# A minibinder for a twin-arginine translocation pathway signal protein

A tryptophan on a surface loop is the most distinctive residue of this site on the twin-arginine translocation pathway signal protein from Alcaligenaceae. A leucine and a threonine precede it in the loop, and short helical stretches lie nearby. All structures and binding outcomes described here came from computer prediction, not from measurement.

Target sequence: MNTNPFLASSPTISAPSFYADRQAAAQAVRMALPLIEAAMQDKERVGESGFLYLVIMDPASSPARDQFEEAILYEYAVGDPQHWDADYAAFARGKAYLSWRTGLDSHLVQTAYPQLLQKNDSTLWGTACLDGYVVASSGAHPWYDEAFAMTVAACLKAIVKGRAQTETRGLTL

Starting binder, 79 residues: SIRADHARQHGQTLARARVAHNPALSSLTAEEIQAYLDRLQERVEEWLAEHPFDISDEADREAIEAIVDEVLREEFGDV

In silico complex, binder last:
């Protein structure tokens, strides 16, 4: 199955992350996919759709200066999008926006910080915020969406830290 | 299903937002809030037994919102 590169966009923001680029995000997804796909076989426990959509935000982006759509680093679809029975991309992007704007998992905002919600905000959970990484997942039960989003975020964090360790640096990049 | 999950999430999120943003409800105990959420869950499940839910459909979102507000009034009166 294709990697869905034509659904992903490169960040177009003026100050993107130096280490967390599109290739790092694609690698993070490839690292996480065996776990995600194996888990999705358990339709009762994980969810019956057979589809998943992932959104990864550029960790250097900021809602104070960037437009959300331009700050999306990478997107990926598990399962054939032509057979979708719902708009999984729209759900995942809505969740990503809420977490990107607030810096908090969407479920945490919705349950503990509802004063941060605005009109038209997603009412769905399924995101992970890890050390400035924001990832959203849609297509599984929401607690598994959260687990898959966190898995991708952790993989991306590892890749970025590895790049930073192997690069020669002065006082600036 | 993912659509039923969406209805439950939508209802819960709206219910908690209602409680958080209405000063008349600021004195509710955790027990009172949980009783409300439990009653809401029952009513959302009754609605789902008769209706598919599509979170992209404004009428469906409004139907769940109406249940949230109806149960709120039943539990706590006009506030």
């Amino acid at each position: 199955m294709n990697t869905n590169p034509f659904l992903a966009s490169s960040p177009t923001i003026s100050a993107p992350s130096f280490y967390a680029d599109r290739q790092a995000a694609a690698q993070a997804v490839r690292m996480a996919l065996p776990l995600i796909e194996a888990a999705m076989q358990d339709k009762e426990r994980v969810g019956e759709s057979g589809f998943l959509y992932l959104v990864i935000m550029d960790p250097a982006s900021s809602p104070a200066r960037d437009q959300f759509e331009e700050a999306i680093l990478y997107e990926y679809a598990v399962g054939d999008p032509q057979h979708w029975d719902a708009d999984y991309a729209a759900f995942a992007r809505g969740k990503a926006y809420l977490s990107w704007r607030t810096g908090l998992d969407s479920h945490l905002v919705q349950t503990a910080y509802p004063q941060l919600l605005q009109k038209n905000d997603s009412t769905l959970w399924g995101t992970a915020c890890l050390d400035g990484y924001v990832v959203a997942s849609s297509g599984a039960h929401p607690w598994y969406d959260e687990a898959f989003a966190m898995t991708v975020a952790a993989c991306l964090k590892a890749i970025v830290k590895g790049r930073a360790q192997t690069e020669t640096r002065g006082l600036t990049l | 299903s993912i659509r039923a999950d969406h209805a439950r999430q939508h209802g819960q999120t709206l219910a908690r937002a209602r409680v958080a943003h209405n000063p008349a409800l600021s004195s509710l105990t955790a027990e009172e809030i949980q009783a409300y959420l439990d009653r809401l869950q029952e009513r959302v499940e009754e609605w789902l037994a008769e209706h598919p839910f599509d979170i992209s459909d404004e009428a469906d979102r409004e139907a769940i919102e109406a249940i949230v507000d109806e149960v709120l009034r039943e539990e706590f009166g006009d506030v």

The binder laid its first helix across the site. At one end, its I2 met target Y88 and G139, and its R3 hydrogen-bonded to the backbone of D85. The middle of the helix crossed target T123, L124 and W125, and the far end reached P114 and Q115. Binder H6 and the loop residue I55 both rested against target F91 and L124.

At each step, a script made one or more swaps in the parent, meaning the best design up to that point. Every swap refers to a binder position.

## The middle of helix 1

Step 1 introduced Q9S, and the result was a large decline in predicted binding. In the parent, Q9 lay against target L124, W125 and P142 and formed a hydrogen bond to the backbone of W125. The serine variant could not be placed on the target with confidence. Serine is polar too, but it was probably too short to reach that backbone or fill the space beside it.

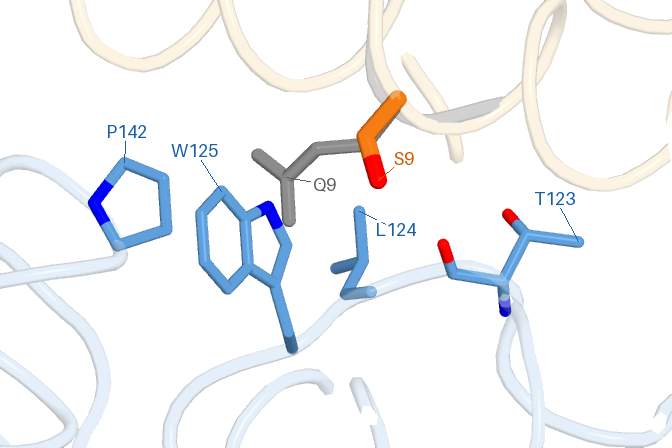
Q9S laid onto the parent's pose near T123, L124, W125 and P142, with the old side chain gray, the new one orange and the target's residues blue. These views use one predicted model apiece and draw its polar contacts as dashes; a bond that most other predictions lack is treated as absent in the text.

Relative to the parent, H10Y in step 2 weakened the modelled association. H10 had both packed against target T123 and hydrogen-bonded to it, whereas tyrosine kept only the packing. Elsewhere, binder D5 gained packing against H141 and binder Q12 against W125, while binder H21 lost touch with Q115. The larger ring apparently could not put its polar group where histidine had.

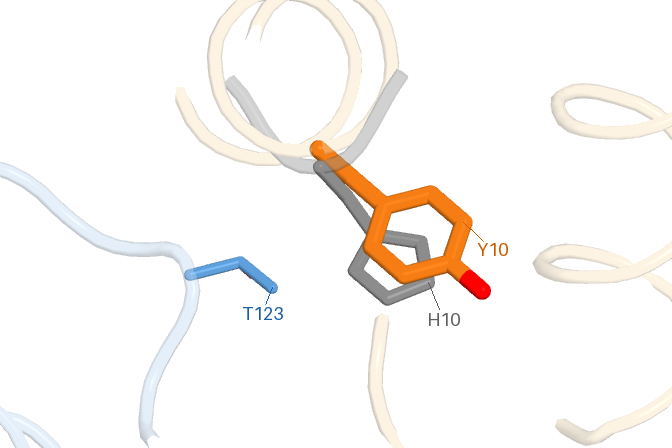
H10Y beside target T123.

Step 3 placed Q9R/H10Y/A20E/I55V in the binder, giving what was likely a far poorer binder than the parent. No reliable pose emerged. The swaps put a long cation at the W125 loop, repeated the tyrosine at T123, brought a charge to the contact with P114, and shortened the side chain facing F91 and L124. Any of them could have contributed.

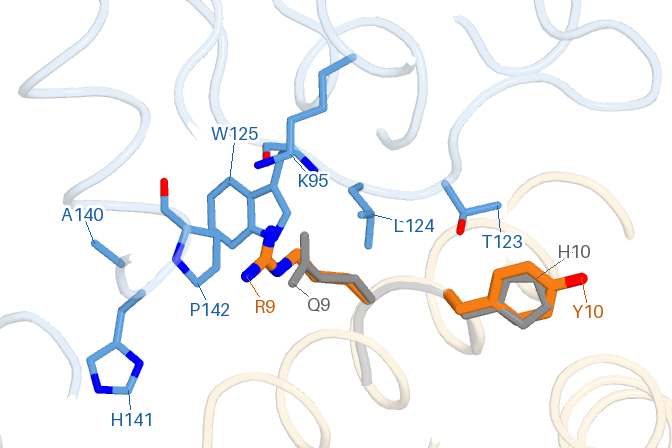
Q9R and H10Y laid onto the parent's pose, near target T123, L124, W125, H141 and P142.

In step 4, the I2L/Q9M/T13V/R16E variant's predicted engagement with the target faded sharply. Its placement was uncertain, so only the old contacts offered clues. Methionine lacks the amide of Q9, and valine lacks the hydroxyl of T13, which had packed against target Q110 and T123 and hydrogen-bonded to the T123 backbone. The variant also reversed the charge beside T111 and reshaped the side chain at Y88. Lost backbone bonds were a plausible cause, though no swap could be singled out.

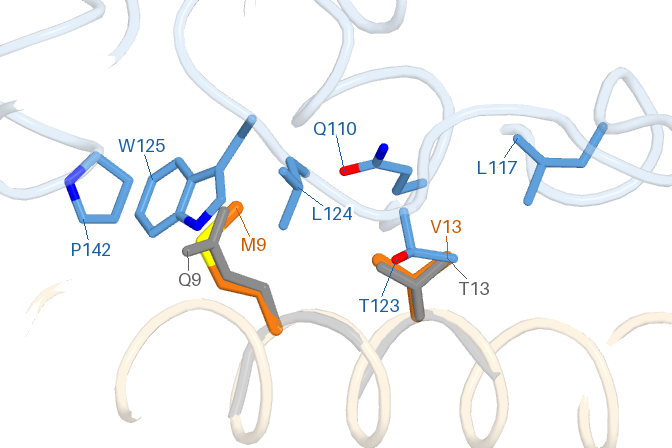
Q9M and T13V laid onto the parent's pose, near target Q110, T123, L124, W125 and P142.

## The N-terminal end of helix 1

Introducing D5Y in step 5 brought a steep fall in computed binding. D5 had hydrogen-bonded to target H141 and rested against P142, and the variant had no dependable pose. A compact carboxylate is a natural partner for histidine. Tyrosine probably gave up that pairing while adding bulk that was hard to accommodate.

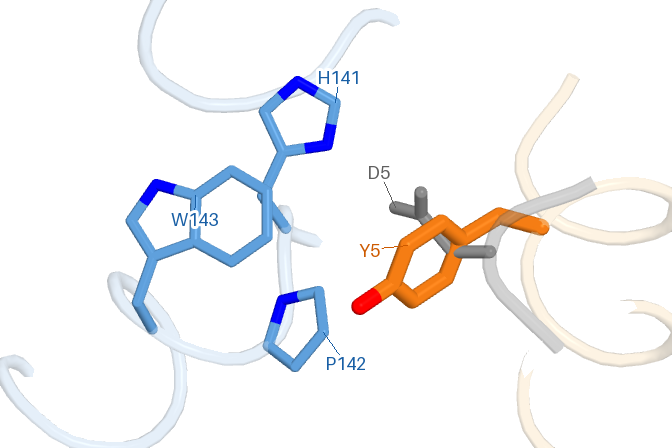
D5Y near target H141, P142 and W143.

Compared with the parent, I2Y in step 6 did not appreciably alter the predicted association. Tyrosine kept the isoleucine's contacts with target Y88 and G139, reached F91, and made a backbone hydrogen bond with E48. Binder Q12 also settled against W125. This end of the helix seemed to have room for a ring, but the added contacts brought no clear benefit, and the starting design remained the parent.

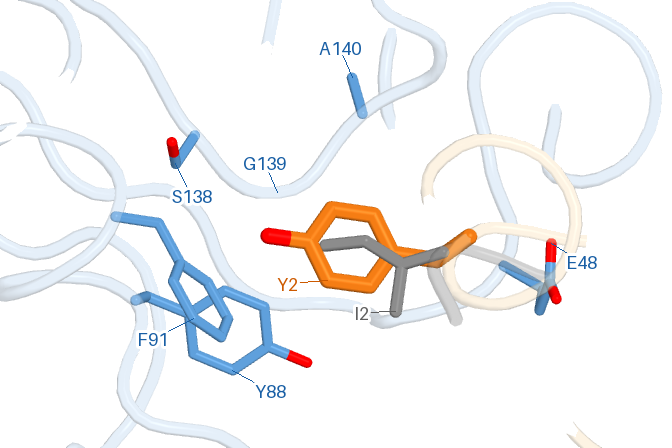
I2Y among target E48, Y88, F91, G139 and A140.

## Outside the contact surface

Step 7 put G11A/R18K/E32Q/P52V into the binder, making it likely a better binder than the parent. None of these positions touched the target steadily, before or after. Elsewhere, binder R3 gained a salt bridge to target D85 and binder Q12 packed against W125, while H21 lost its contact with Q115.

Alanine favors a helix more than glycine does, so G11A may have steadied helix 1. However, it arrived together with R18K in the same helix, E32Q in helix 2 and P52V in a loop, and the credit belonged to the set. All four were carried forward in the new parent.

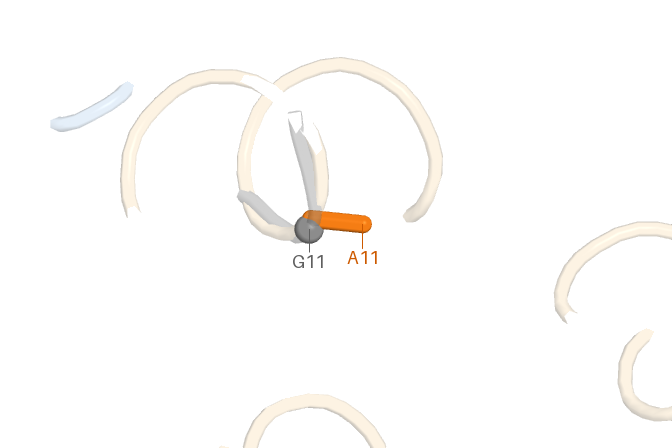
G11A, with no target residue close enough to be drawn.

In step 8, the E75Y variant's modelled engagement with the target faded. Position 75, in helix 3, made no steady contact with the target as either residue. The contacts did not explain the decline, and the swap was dropped.

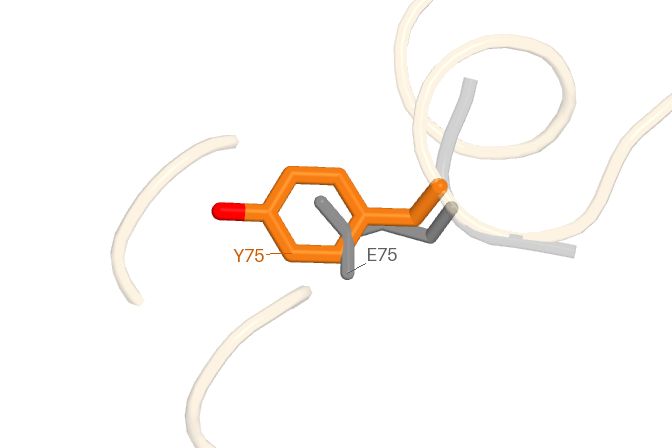
E75Y, with no target residue near enough to show.

## Facing T123 and W125

Step 9 introduced H10K, and with it came a large decline in expected binding. The hydrogen bond and packing between H10 and target T123 gave way to a complex with no well-defined pose. Lysine can donate hydrogen bonds, but its flexible, charged chain was probably a poor substitute for a compact ring.

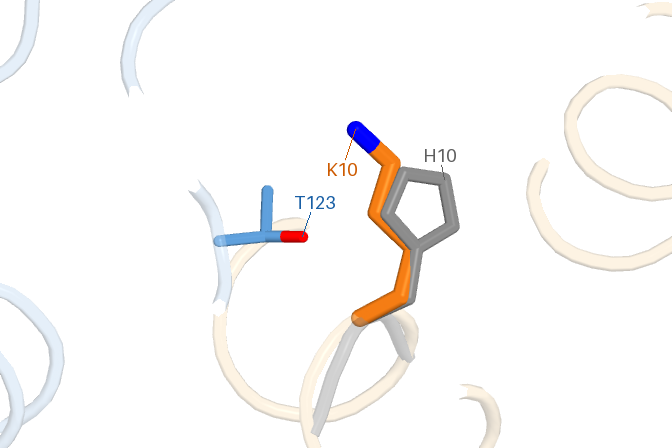
H10K laid onto the parent's pose beside target T123.

Relative to the parent, H10R in step 10 greatly weakened the predicted association. As with lysine, no trustworthy pose was found. The three replacements together suggested that T123 suited a ring with a well-placed polar atom. Tyrosine kept the packing and suffered less, while both long cations fared much worse.

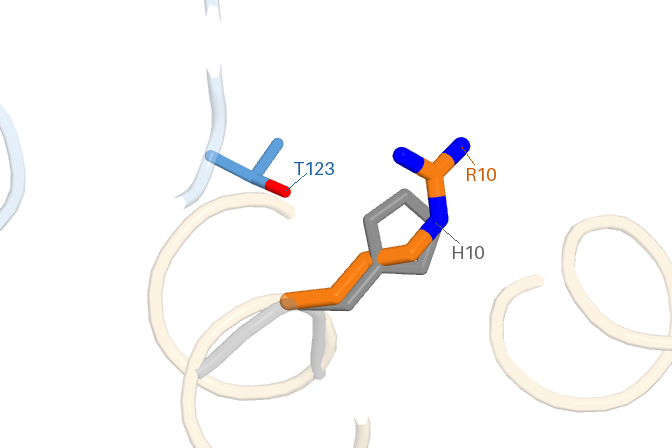
H10R laid onto the parent's pose next to target T123.

With Q9H, step 11 produced what was likely a much poorer binder than the parent. It could not be positioned reliably. Histidine can form hydrogen bonds, but its rigid ring presumably could not reproduce the fit of glutamine among target L124, W125 and P142. Together with the serine result, this suggested that polarity alone was insufficient, and that reach and shape mattered as well.

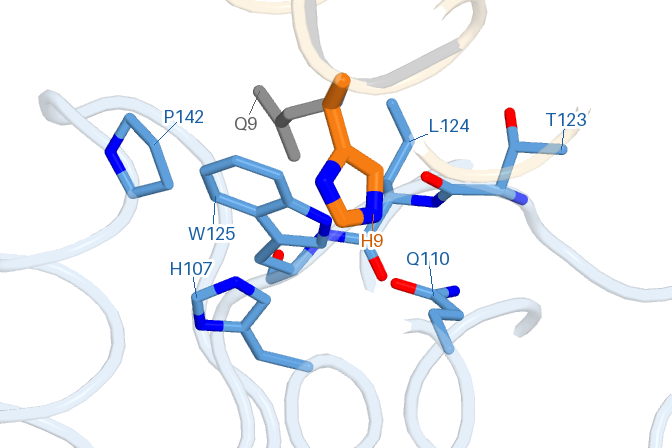
Q9H laid onto the parent's pose, near target Q110, T123, L124, W125 and P142.

## The edges of the interface and the framework behind it

In step 12, the A20V variant's computed engagement with the target slackened. Alanine had rested on target P114, and valine touched both P114 and Q115. The broader contact was therefore no advantage. Valine branches close to the backbone and suits a helix less well, which may have outweighed the extra packing.

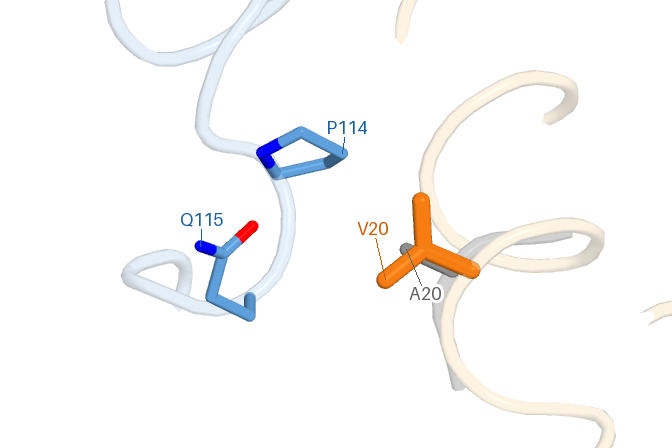
A20V beside target P114 and Q115.

Introducing A17G in step 13 led to a decline in predicted binding. A17 had only grazed target P114 and L117, and glycine made no steady contact. Removing the methyl group may have cost that light packing, loosened helix 1, or both.

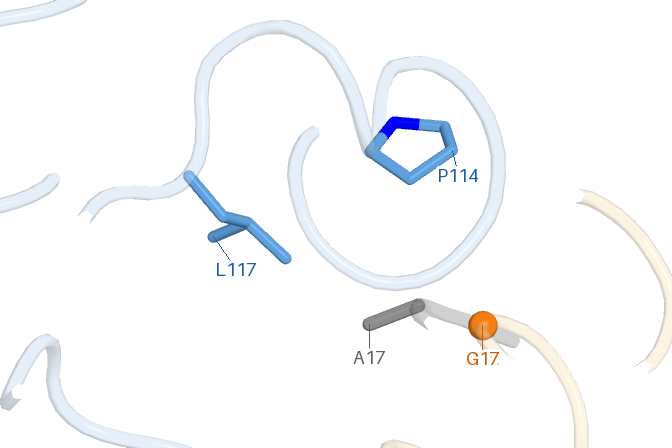
A17G near target P114 and L117.

Compared with the parent, I2S/H6W/A20Y/I55F in step 14 severely weakened the modelled association. The variant had no convincing pose. H6 and I55 had shared the surface of target F91 and L124, so enlarging both may have crowded it. Serine also removed hydrophobic bulk at position 2, and tyrosine put a large ring where alanine had met P114. The separate effects could not be distinguished.

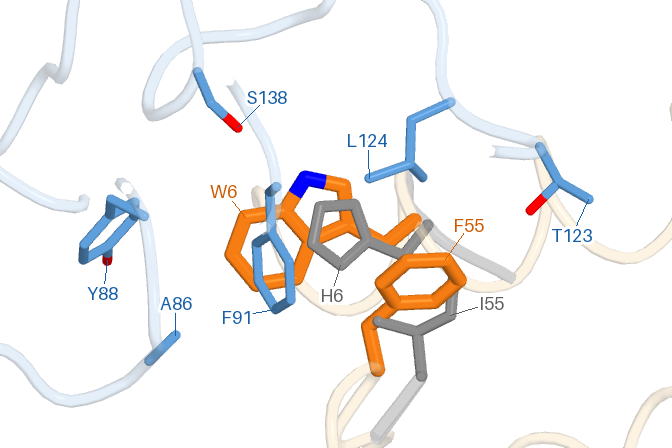
H6W and I55F near target Y88, F91, T123 and L124.

Step 15 placed Y36F in the binder, yielding what was likely a far better binder than the parent. Position 36, in helix 2, had no steady target contact with or without its hydroxyl, yet contacts shifted along helix 1. Binder I2 left target Y88, packed against A140 and made a backbone hydrogen bond with E48. Binder H21 regained Q115, while the salt bridge from R3 to D85 and the packing of Q12 on W125 disappeared.

Removing the hydroxyl may have improved the binder's internal packing and so adjusted how helix 1 met the target, although the contacts did not establish this. Y36F was carried forward in the new parent.

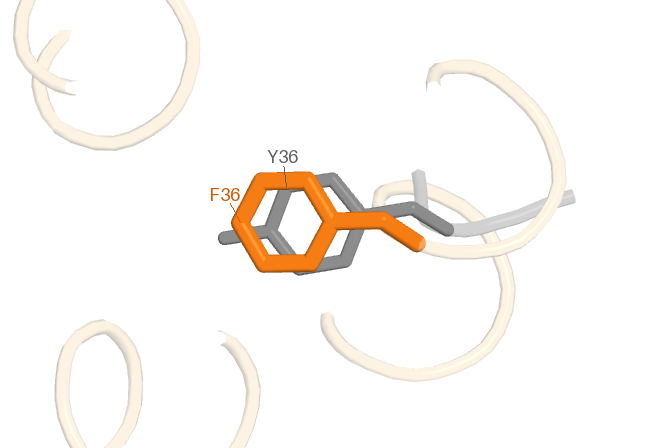
Y36F, with no target residue close enough to appear.

In step 16, the R16V/A17L/I55T/S56G variant's expected engagement with the target dropped steeply. Its pose was unresolved. In the parent, R16 packed against target T111 and P114 and hydrogen-bonded to the T111 backbone, a bond that valine's side chain cannot make. Leucine added bulk near P114 and L117, threonine made the contact with F91 and L124 more polar, and glycine replaced a serine that only brushed F91. The loss could not be assigned to any one swap.

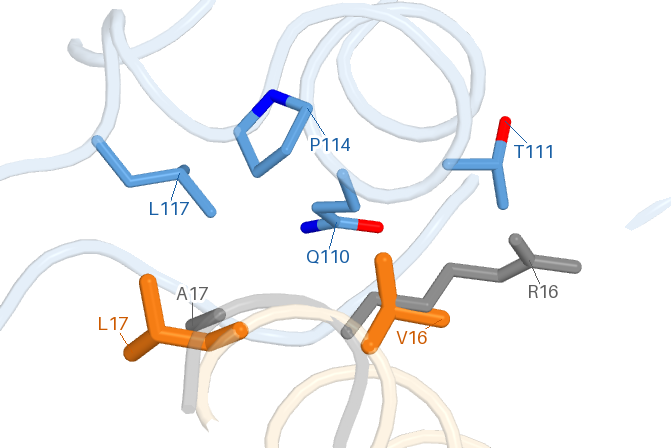
R16V and A17L laid onto the parent's pose, near target Q110, T111, P114 and L117.

## What the target wants from a binder

The best design overall came from step 15 and carried G11A/R18K/E32Q/Y36F/P52V. It had a confidently modelled interface and was predicted to bind far better than the starting design, although none of its swaps steadily touched the target.

Final binder: SIRADHARQHAQTLARAKVAHNPALSSLTAEQIQAFLDRLQERVEEWLAEHVFDISDEADREAIEAIVDEVLREEFGDV

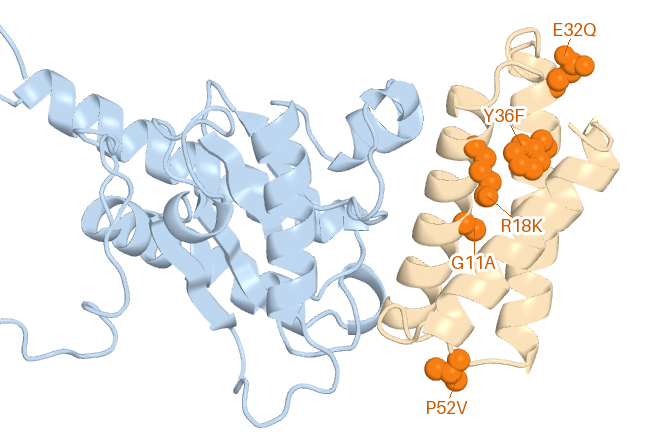
The whole final complex, with the target pale blue, the binder pale orange and the side chains that differ from the start as orange spheres.

The predictions favored a helix with precisely fitting polar side chains. The clearest requirements were binder Q9 reaching the backbone of target W125, H10 pairing its ring with T123, and D5 hydrogen-bonding to H141. At the far end, they favored alanine at binder positions 17 and 20, near target P114. Position 2 accepted either isoleucine or tyrosine.

The best model also kept binder T13 and R16 bonded to the target backbone at T123 and T111, and H6 and I55 packed against F91 and L124. These residues were changed only in combinations, so their individual importance remained less certain.

The predictions argued against shortening or stiffening Q9, a long cation or tyrosine at position 10, tyrosine at 5 or 75, glycine at 17 and valine at 20. Added contacts were no guarantee of progress. The predicted gains came from keeping the contact residues and adjusting the framework that held them, most clearly with phenylalanine at position 36.